A methionine, flanked by other hydrophobic residues along a strand, is the landmark of this site on the DUF3850 domain-containing protein from Listeria booriae. The starting design, an 83-residue minibinder, lays its third strand alongside that target strand. Every structure and binding outcome here comes from prediction, and nothing has been measured.

Target: MVIYSIVVSGEEFDAITTGQKKAIVRLAERIYLPGDLLVLQYVFANMLFMQTAMMVTDVATIENTGYVVLSIEKHTCDYCKKGLDPYLMKLSGGDRYHADCLEKMKKERIVQRKAPAYEVGKCSCGKRFIVKKKQEYGAIHCEDCRLEQVMDDYYVGSPDELKDRHNSYE

Starting binder: MKESELKALREIALEAIKKAPSRFIKGVLKRYGDDLKLRFEVTQIEENIYYVILHIYDKDKSFLFSVNLVVDAKKNKAVEFER

The two are predicted to dock like this:
Amino acid sequence: MVIYSIVVSGEEFDAITTGQKKAIVRLAERIYLPGDLLVLQYVFANMLFMQTAMMVTDVATIENTGYVVLSIEKHTCDYCKKGLDPYLMKLSGGDRYHADCLEKMKKERIVQRKAPAYEVGKCSCGKRFIVKKKQEYGAIHCEDCRLEQVMDDYYVGSPDELKDRHNSYE
Amino acid sequence: MKESELKALREIALEAIKKAPSRFIKGVLKRYGDDLKLRFEVTQIEENIYYVILHIYDKDKSFLFSVNLVVDAKKNKAVEFER
């Protein structure tokens, strides 16, 4: 999945976001693929005013013109099919989700396990431990080795959580 | 940032959107009316100058689009709409 920014007019932005316009014609200055994300940007008063995300569903070349037709649809969560904010999306297995939808999927897979299956795992350090189920293709490590792992969190343009973010519905 | 300051910035941003000279914005407000849900995000750029993002959702919390504003808290105005 590649993310492209495309500047559009206010009228084009409205036509696309309402579903009246379902395709975009662009010079094939780059290779577009199905599954790519287009961030549509309406610039007003010399600044980015509005943006939304569309997913490319098909790419058709216009022979001998150097143009492509990009079929597009609303960028949606692959679980609930509702609109997905590109600033808040989570990626898993090449698919895109709301954070809470991804957690629901993980919980549903756990519930589908009728009985806990206990295994004796062996860490590379030699320590034996009990796990409820074999973790699929993850490294099997004892608690001490797991505590040494570091997770990075990417949030492009994210402000200070307490100071600069307020999540409310009005 | 204090909750009262966040509330003030939100009010400035909402007023700026309602008064924006954009028929496109007015069309969205007419289409969805009171059913819109908002998520408010603020980044301080300079003293009294804030970059404000409003993430707009429908009543079912389906994301629609975002609106970006520069707000001058000292003047209680969205800077780009006061030209």

Each round makes a mutation in the working design, the best binder so far.

Q: Where does p.Ser66Thr land in predicted binding relative to the working design?

A: On par, so serine stays. Either residue on the binder's third strand hydrogen-bonds to target Gln51 backbone to backbone, and the added methyl leaves that pairing intact.

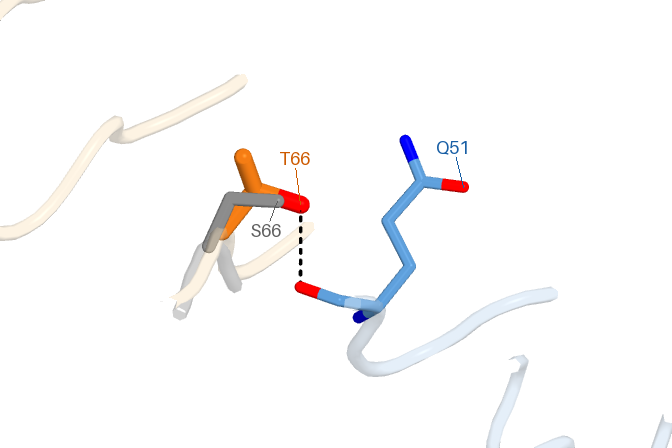
p.Ser66Thr beside target Gln51, with the old side chain grey, the new one orange and target residues blue. The close-ups each come from a single predicted structure, whose polar contacts are dashed; only those that persist from model to model count as bonds in the text.

Q: What happens to predicted binding with p.Lys61Gly?

A: It is roughly unchanged, and lysine stays. This loop side chain has no steady target contact to lose, and glycine only grazes target Gly83.

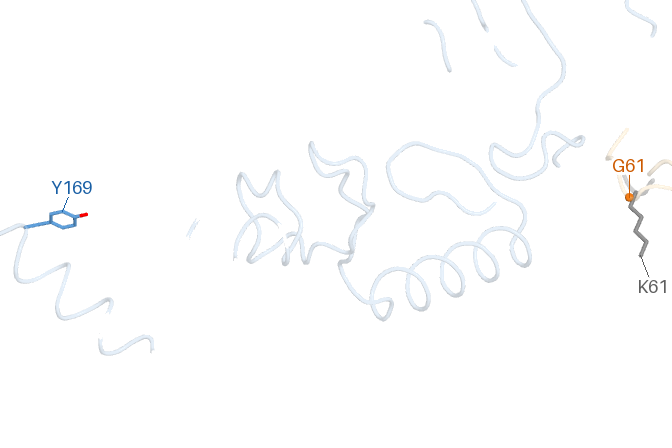
p.Lys61Gly with target Tyr169.

Q: Is p.Glu41Phe predicted to bind less or more avidly than the working design?

A: More avidly, and it is carried forward. On the first strand, glutamate merely brushes target His166, whereas phenylalanine rests against target Tyr87 and Tyr155. Aromatic packing plausibly outweighs the loss of binder Ser62's hydrogen bond to target Lys74.

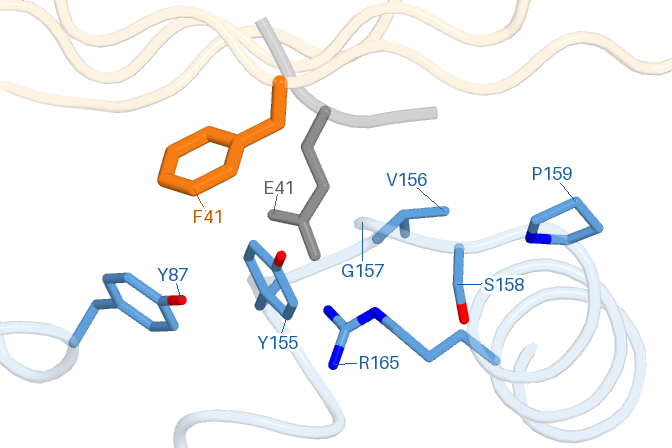
p.Glu41Phe among target residues including Tyr87 and Tyr155.

Q: Does p.Arg39Lys favour or disfavour modelled binding?

A: It disfavours it, so arginine stays. Both first-strand side chains touch target Leu88, but the binder shifts, parting its Phe41 from target Tyr87 and its Phe81 from target Phe44. Keeping the positive charge is apparently not enough.

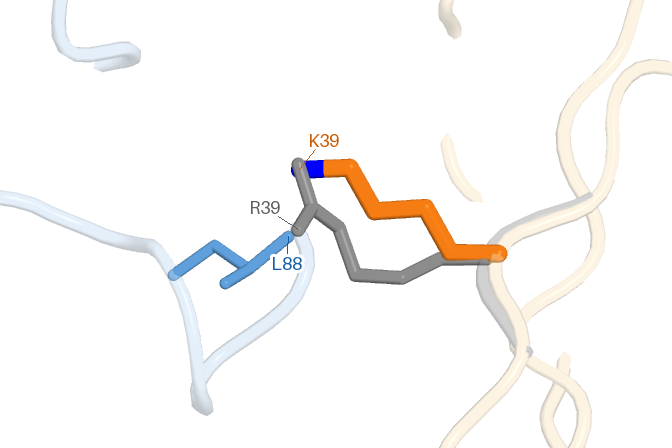
p.Arg39Lys beside target Leu88.

Q: Should I expect p.Ser66Gly to boost binding?

A: No, expect a decline, and serine stays. The backbone bond to target Gln51 survives, but packing against target Tyr154 goes, and the shifted third strand loses contacts with target Phe49 and Met50. New salt bridges elsewhere do not compensate. Since threonine is tolerated, glycine's flexibility may be the problem.

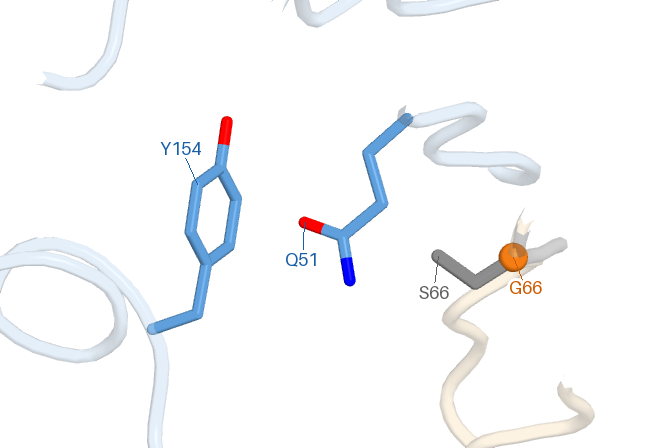
p.Ser66Gly with target Gln51 and Tyr154.

Q: Does p.Ser62Val tend to improve or spoil predicted binding?

A: It spoils it badly and is dropped. The loop serine hydrogen-bonds to the backbone of target Gly83, which valine's side chain cannot do. That is a likely cause, though the variant cannot be placed reliably on the target.

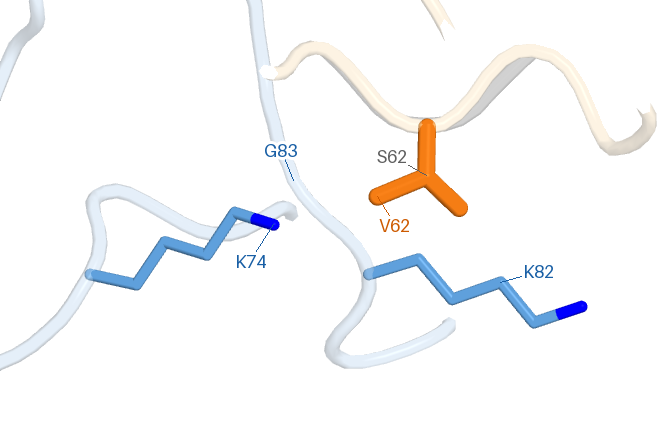
p.Ser62Val with target Lys74, Lys82 and Gly83.

Q: Where do the predictions put p.Phe63Tyr relative to the working design?

A: Level with it, so phenylalanine stays. Despite a shift, either loop residue lies against the target from Gly83 to Pro86 and bonds through its backbone to target Lys74 and Gly83. There seems to be room for the hydroxyl.

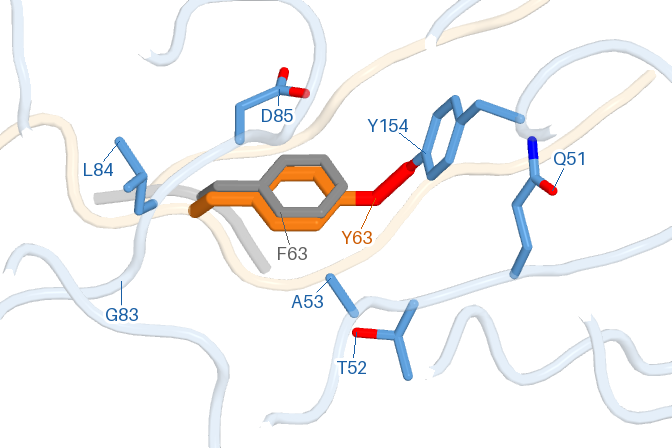
p.Phe63Tyr among target residues including Gly83, Leu84 and Asp85.

Q: What happens to modelled binding if we go with p.Phe65Met?

A: It weakens, and the mutation is dropped. This third-strand position still touches target Met50, but the binder moves and its Phe41 leaves target Tyr87. A flexible chain may brace the interface less well than a ring.

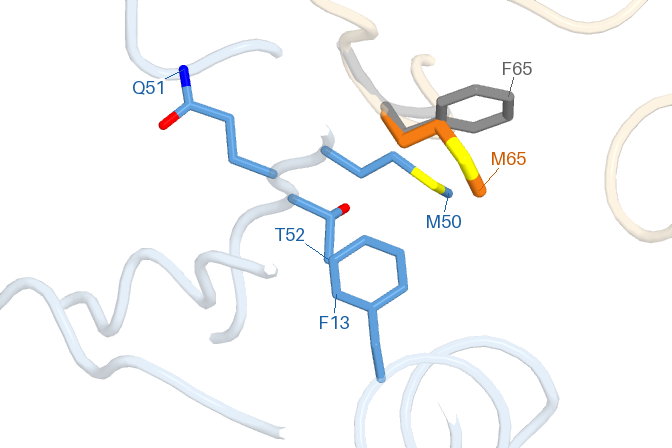
p.Phe65Met with target Phe13, Met50, Gln51 and Thr52.

Q: Is p.Phe63Arg expected to bind less or more avidly?

A: Far less avidly, so it is discarded. No trustworthy complex emerges. A long, charged side chain is probably a poor substitute for the ring lying along target Gly83 to Pro86.

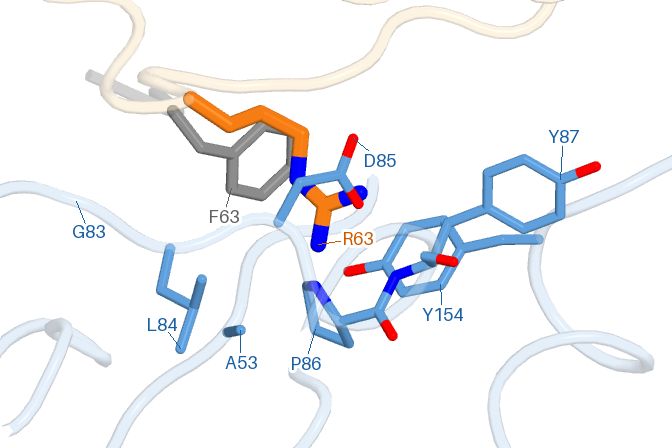
p.Phe63Arg overlaid on the earlier pose, near target Gly83 to Tyr87.

Q: Does p.Val42Ala favour or disfavour computed binding?

A: Neither, it seems, and valine stays. This first-strand valine makes no lasting target contact, and alanine scarcely reaches target Leu162.

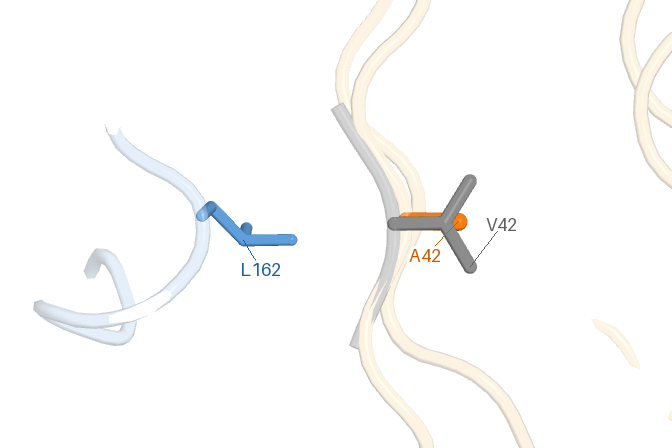
p.Val42Ala with target Leu162.

Q: Should I expect a boost in binding from p.Phe63Ile?

A: No, expect a steep decline, and phenylalanine stays. The variant has no dependable placement. With tyrosine tolerated but neither arginine nor isoleucine, the target surface from Gly83 to Pro86 appears to want a flat ring, beyond mere hydrophobicity.

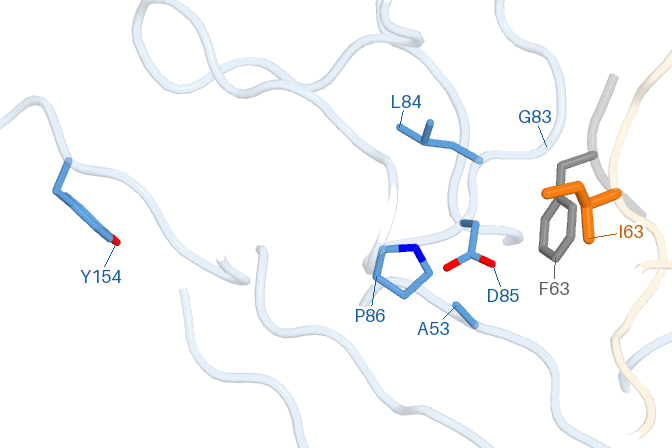
p.Phe63Ile near target Ala53 and Gly83 to Pro86.

Q: Does p.Leu38Ile tend to improve or spoil modelled binding?

A: It improves it and joins the working design. Neither first-strand residue steadily touches the target, though the binder shifts and its Ser62 regains the hydrogen bond to target Lys74. Isoleucine's preference for strands may help, but direct contacts do not explain the gain.

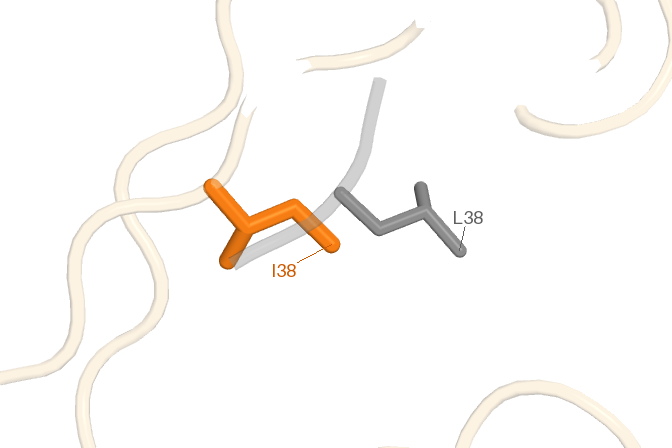
p.Leu38Ile, with no target residue near enough to draw.

Q: Where does p.Phe65Asn land in predicted binding?

A: Far below the working design, which stands. Phenylalanine leans on target Met50, while the asparagine variant yields no convincing complex. A small polar amide presumably suits these hydrophobic surroundings even less than methionine does.

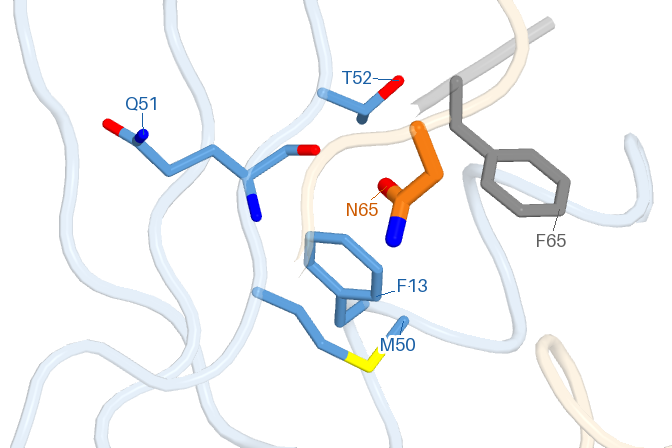
p.Phe65Asn with target Phe13, Met50, Gln51 and Thr52.

Q: What happens to computed binding with p.Phe41His?

A: It gets much weaker, so phenylalanine stays. Histidine loses target Tyr87 and finds no steady partner, while binder Phe24 comes away from target Phe13 and Met50. The position seems to prefer a nonpolar ring to either histidine or glutamate.

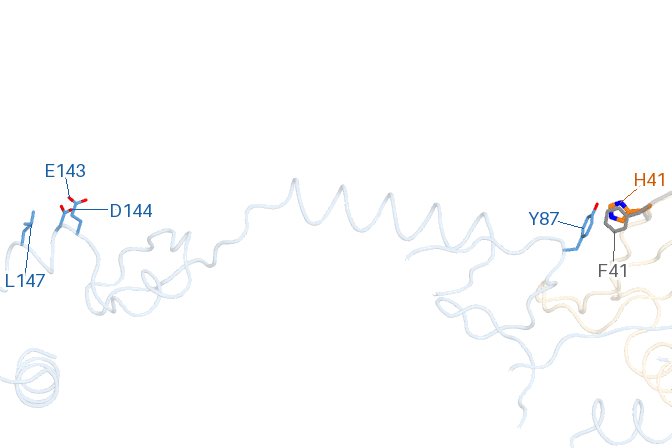
p.Phe41His with target Tyr87, Glu143, Asp144 and Leu147.

Q: Does the modelled p.Ala20Val variant bind less or more avidly?

A: Far more avidly, and it is carried forward. In the loop between the binder's helices, alanine has no steady target contact, but valine nestles against target Tyr42, Phe44 and Met50, probably filling a hydrophobic hollow. The binder resettles: its Ala16 and Ile17 reach target Leu48, and its Ser22 hydrogen-bonds to target Asp14. These gains apparently outweigh losses such as binder Ile25's contact with target Phe49.

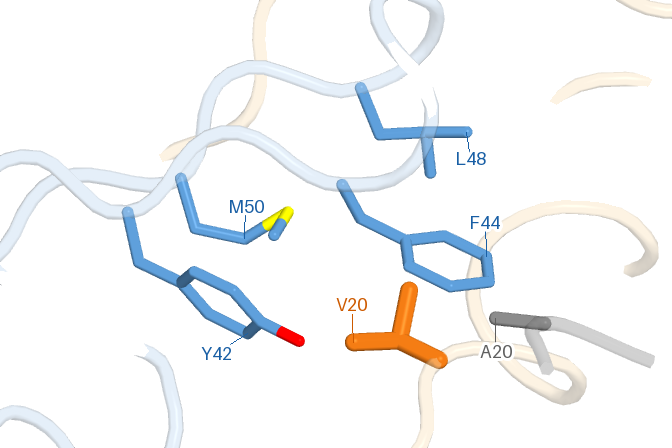
p.Ala20Val with target Tyr42, Phe44, Leu48 and Met50, the old binder overlaid on the new pose.

Q: Does p.Phe65Asp favour or disfavour predicted binding?

A: It strongly disfavours it and is dropped, with no reliable complex to inspect. Binder Phe65 by now only skims target Gln51 and Thr52, so its contacts explain little. Burying a charge or unsettling the binder's strand may be responsible.

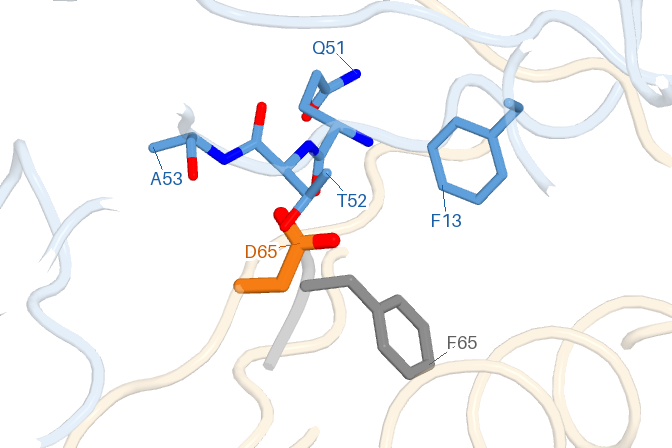
p.Phe65Asp overlaid on the earlier pose, with target Phe13, Gln51, Thr52 and Ala53.

Q: Should I expect p.Val67Gly to strengthen binding?

A: No, expect a decline, and valine stays. From the third strand, valine presses against target Leu48 and Met50, while glycine hardly meets target Phe49 and Met50. Binder Phe41 also loses target Tyr87. Lost packing and a looser strand could both contribute.

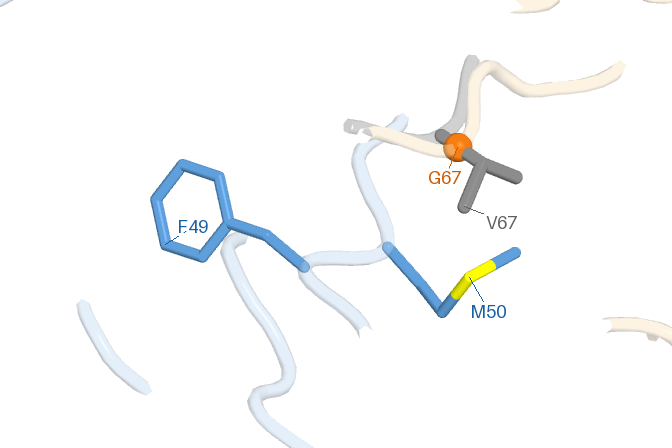
p.Val67Gly with target Phe49 and Met50, the old binder overlaid on the new pose.

Q: Does p.Thr43Glu tend to improve or spoil computed binding?

A: It seems to do neither, so threonine stays. Neither first-strand residue holds a target contact, which probably explains why the added charge is tolerated.

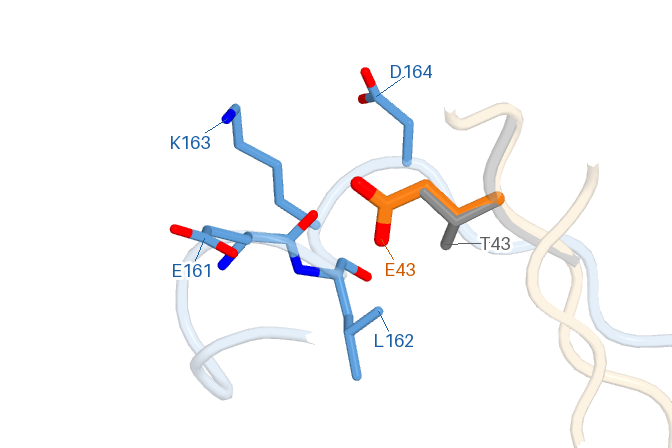
p.Thr43Glu with target Glu161 to Asp164, the old binder overlaid on the new pose.

The best design overall is p.Ala20Val+p.Leu38Ile+p.Glu41Phe, predicted to bind far better than the start, through a confidently modelled interface.

Final binder: MKESELKALREIALEAIKKVPSRFIKGVLKRYGDDLKIRFFVTQIEENIYYVILHIYDKDKSFLFSVNLVVDAKKNKAVEFER

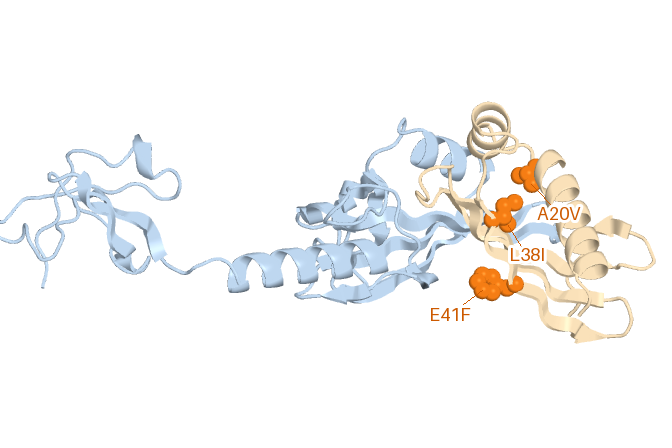
The final complex, with the target pale blue, the binder pale orange and the mutated side chains as orange spheres.

The predictions favour a binder that pairs backbones with the target strand, through binder Ser66 to target Gln51 and binder Asn68 to target Phe49, and covers the hydrophobic patch around target Met50. Valine at binder positions 20 and 67 suits that patch, and phenylalanine fares best of the residues tried at 65.

At the neighbouring patch, target Gly83 to Leu88, they favour a binder with phenylalanine at 41, phenylalanine or tyrosine at 63, a hydrogen-bonding serine at 62 and arginine over lysine at 39. Binder His55 and Tyr57 hydrogen-bond to target Asp85 but are untested. Isoleucine at binder position 38 seems to help indirectly, while 42, 43 and 61 tolerate the changes tried.

The predictions argue against glycine at binder positions 66 and 67, polar or charged residues at 41 and 65, valine at 62 and giving up the ring at 63.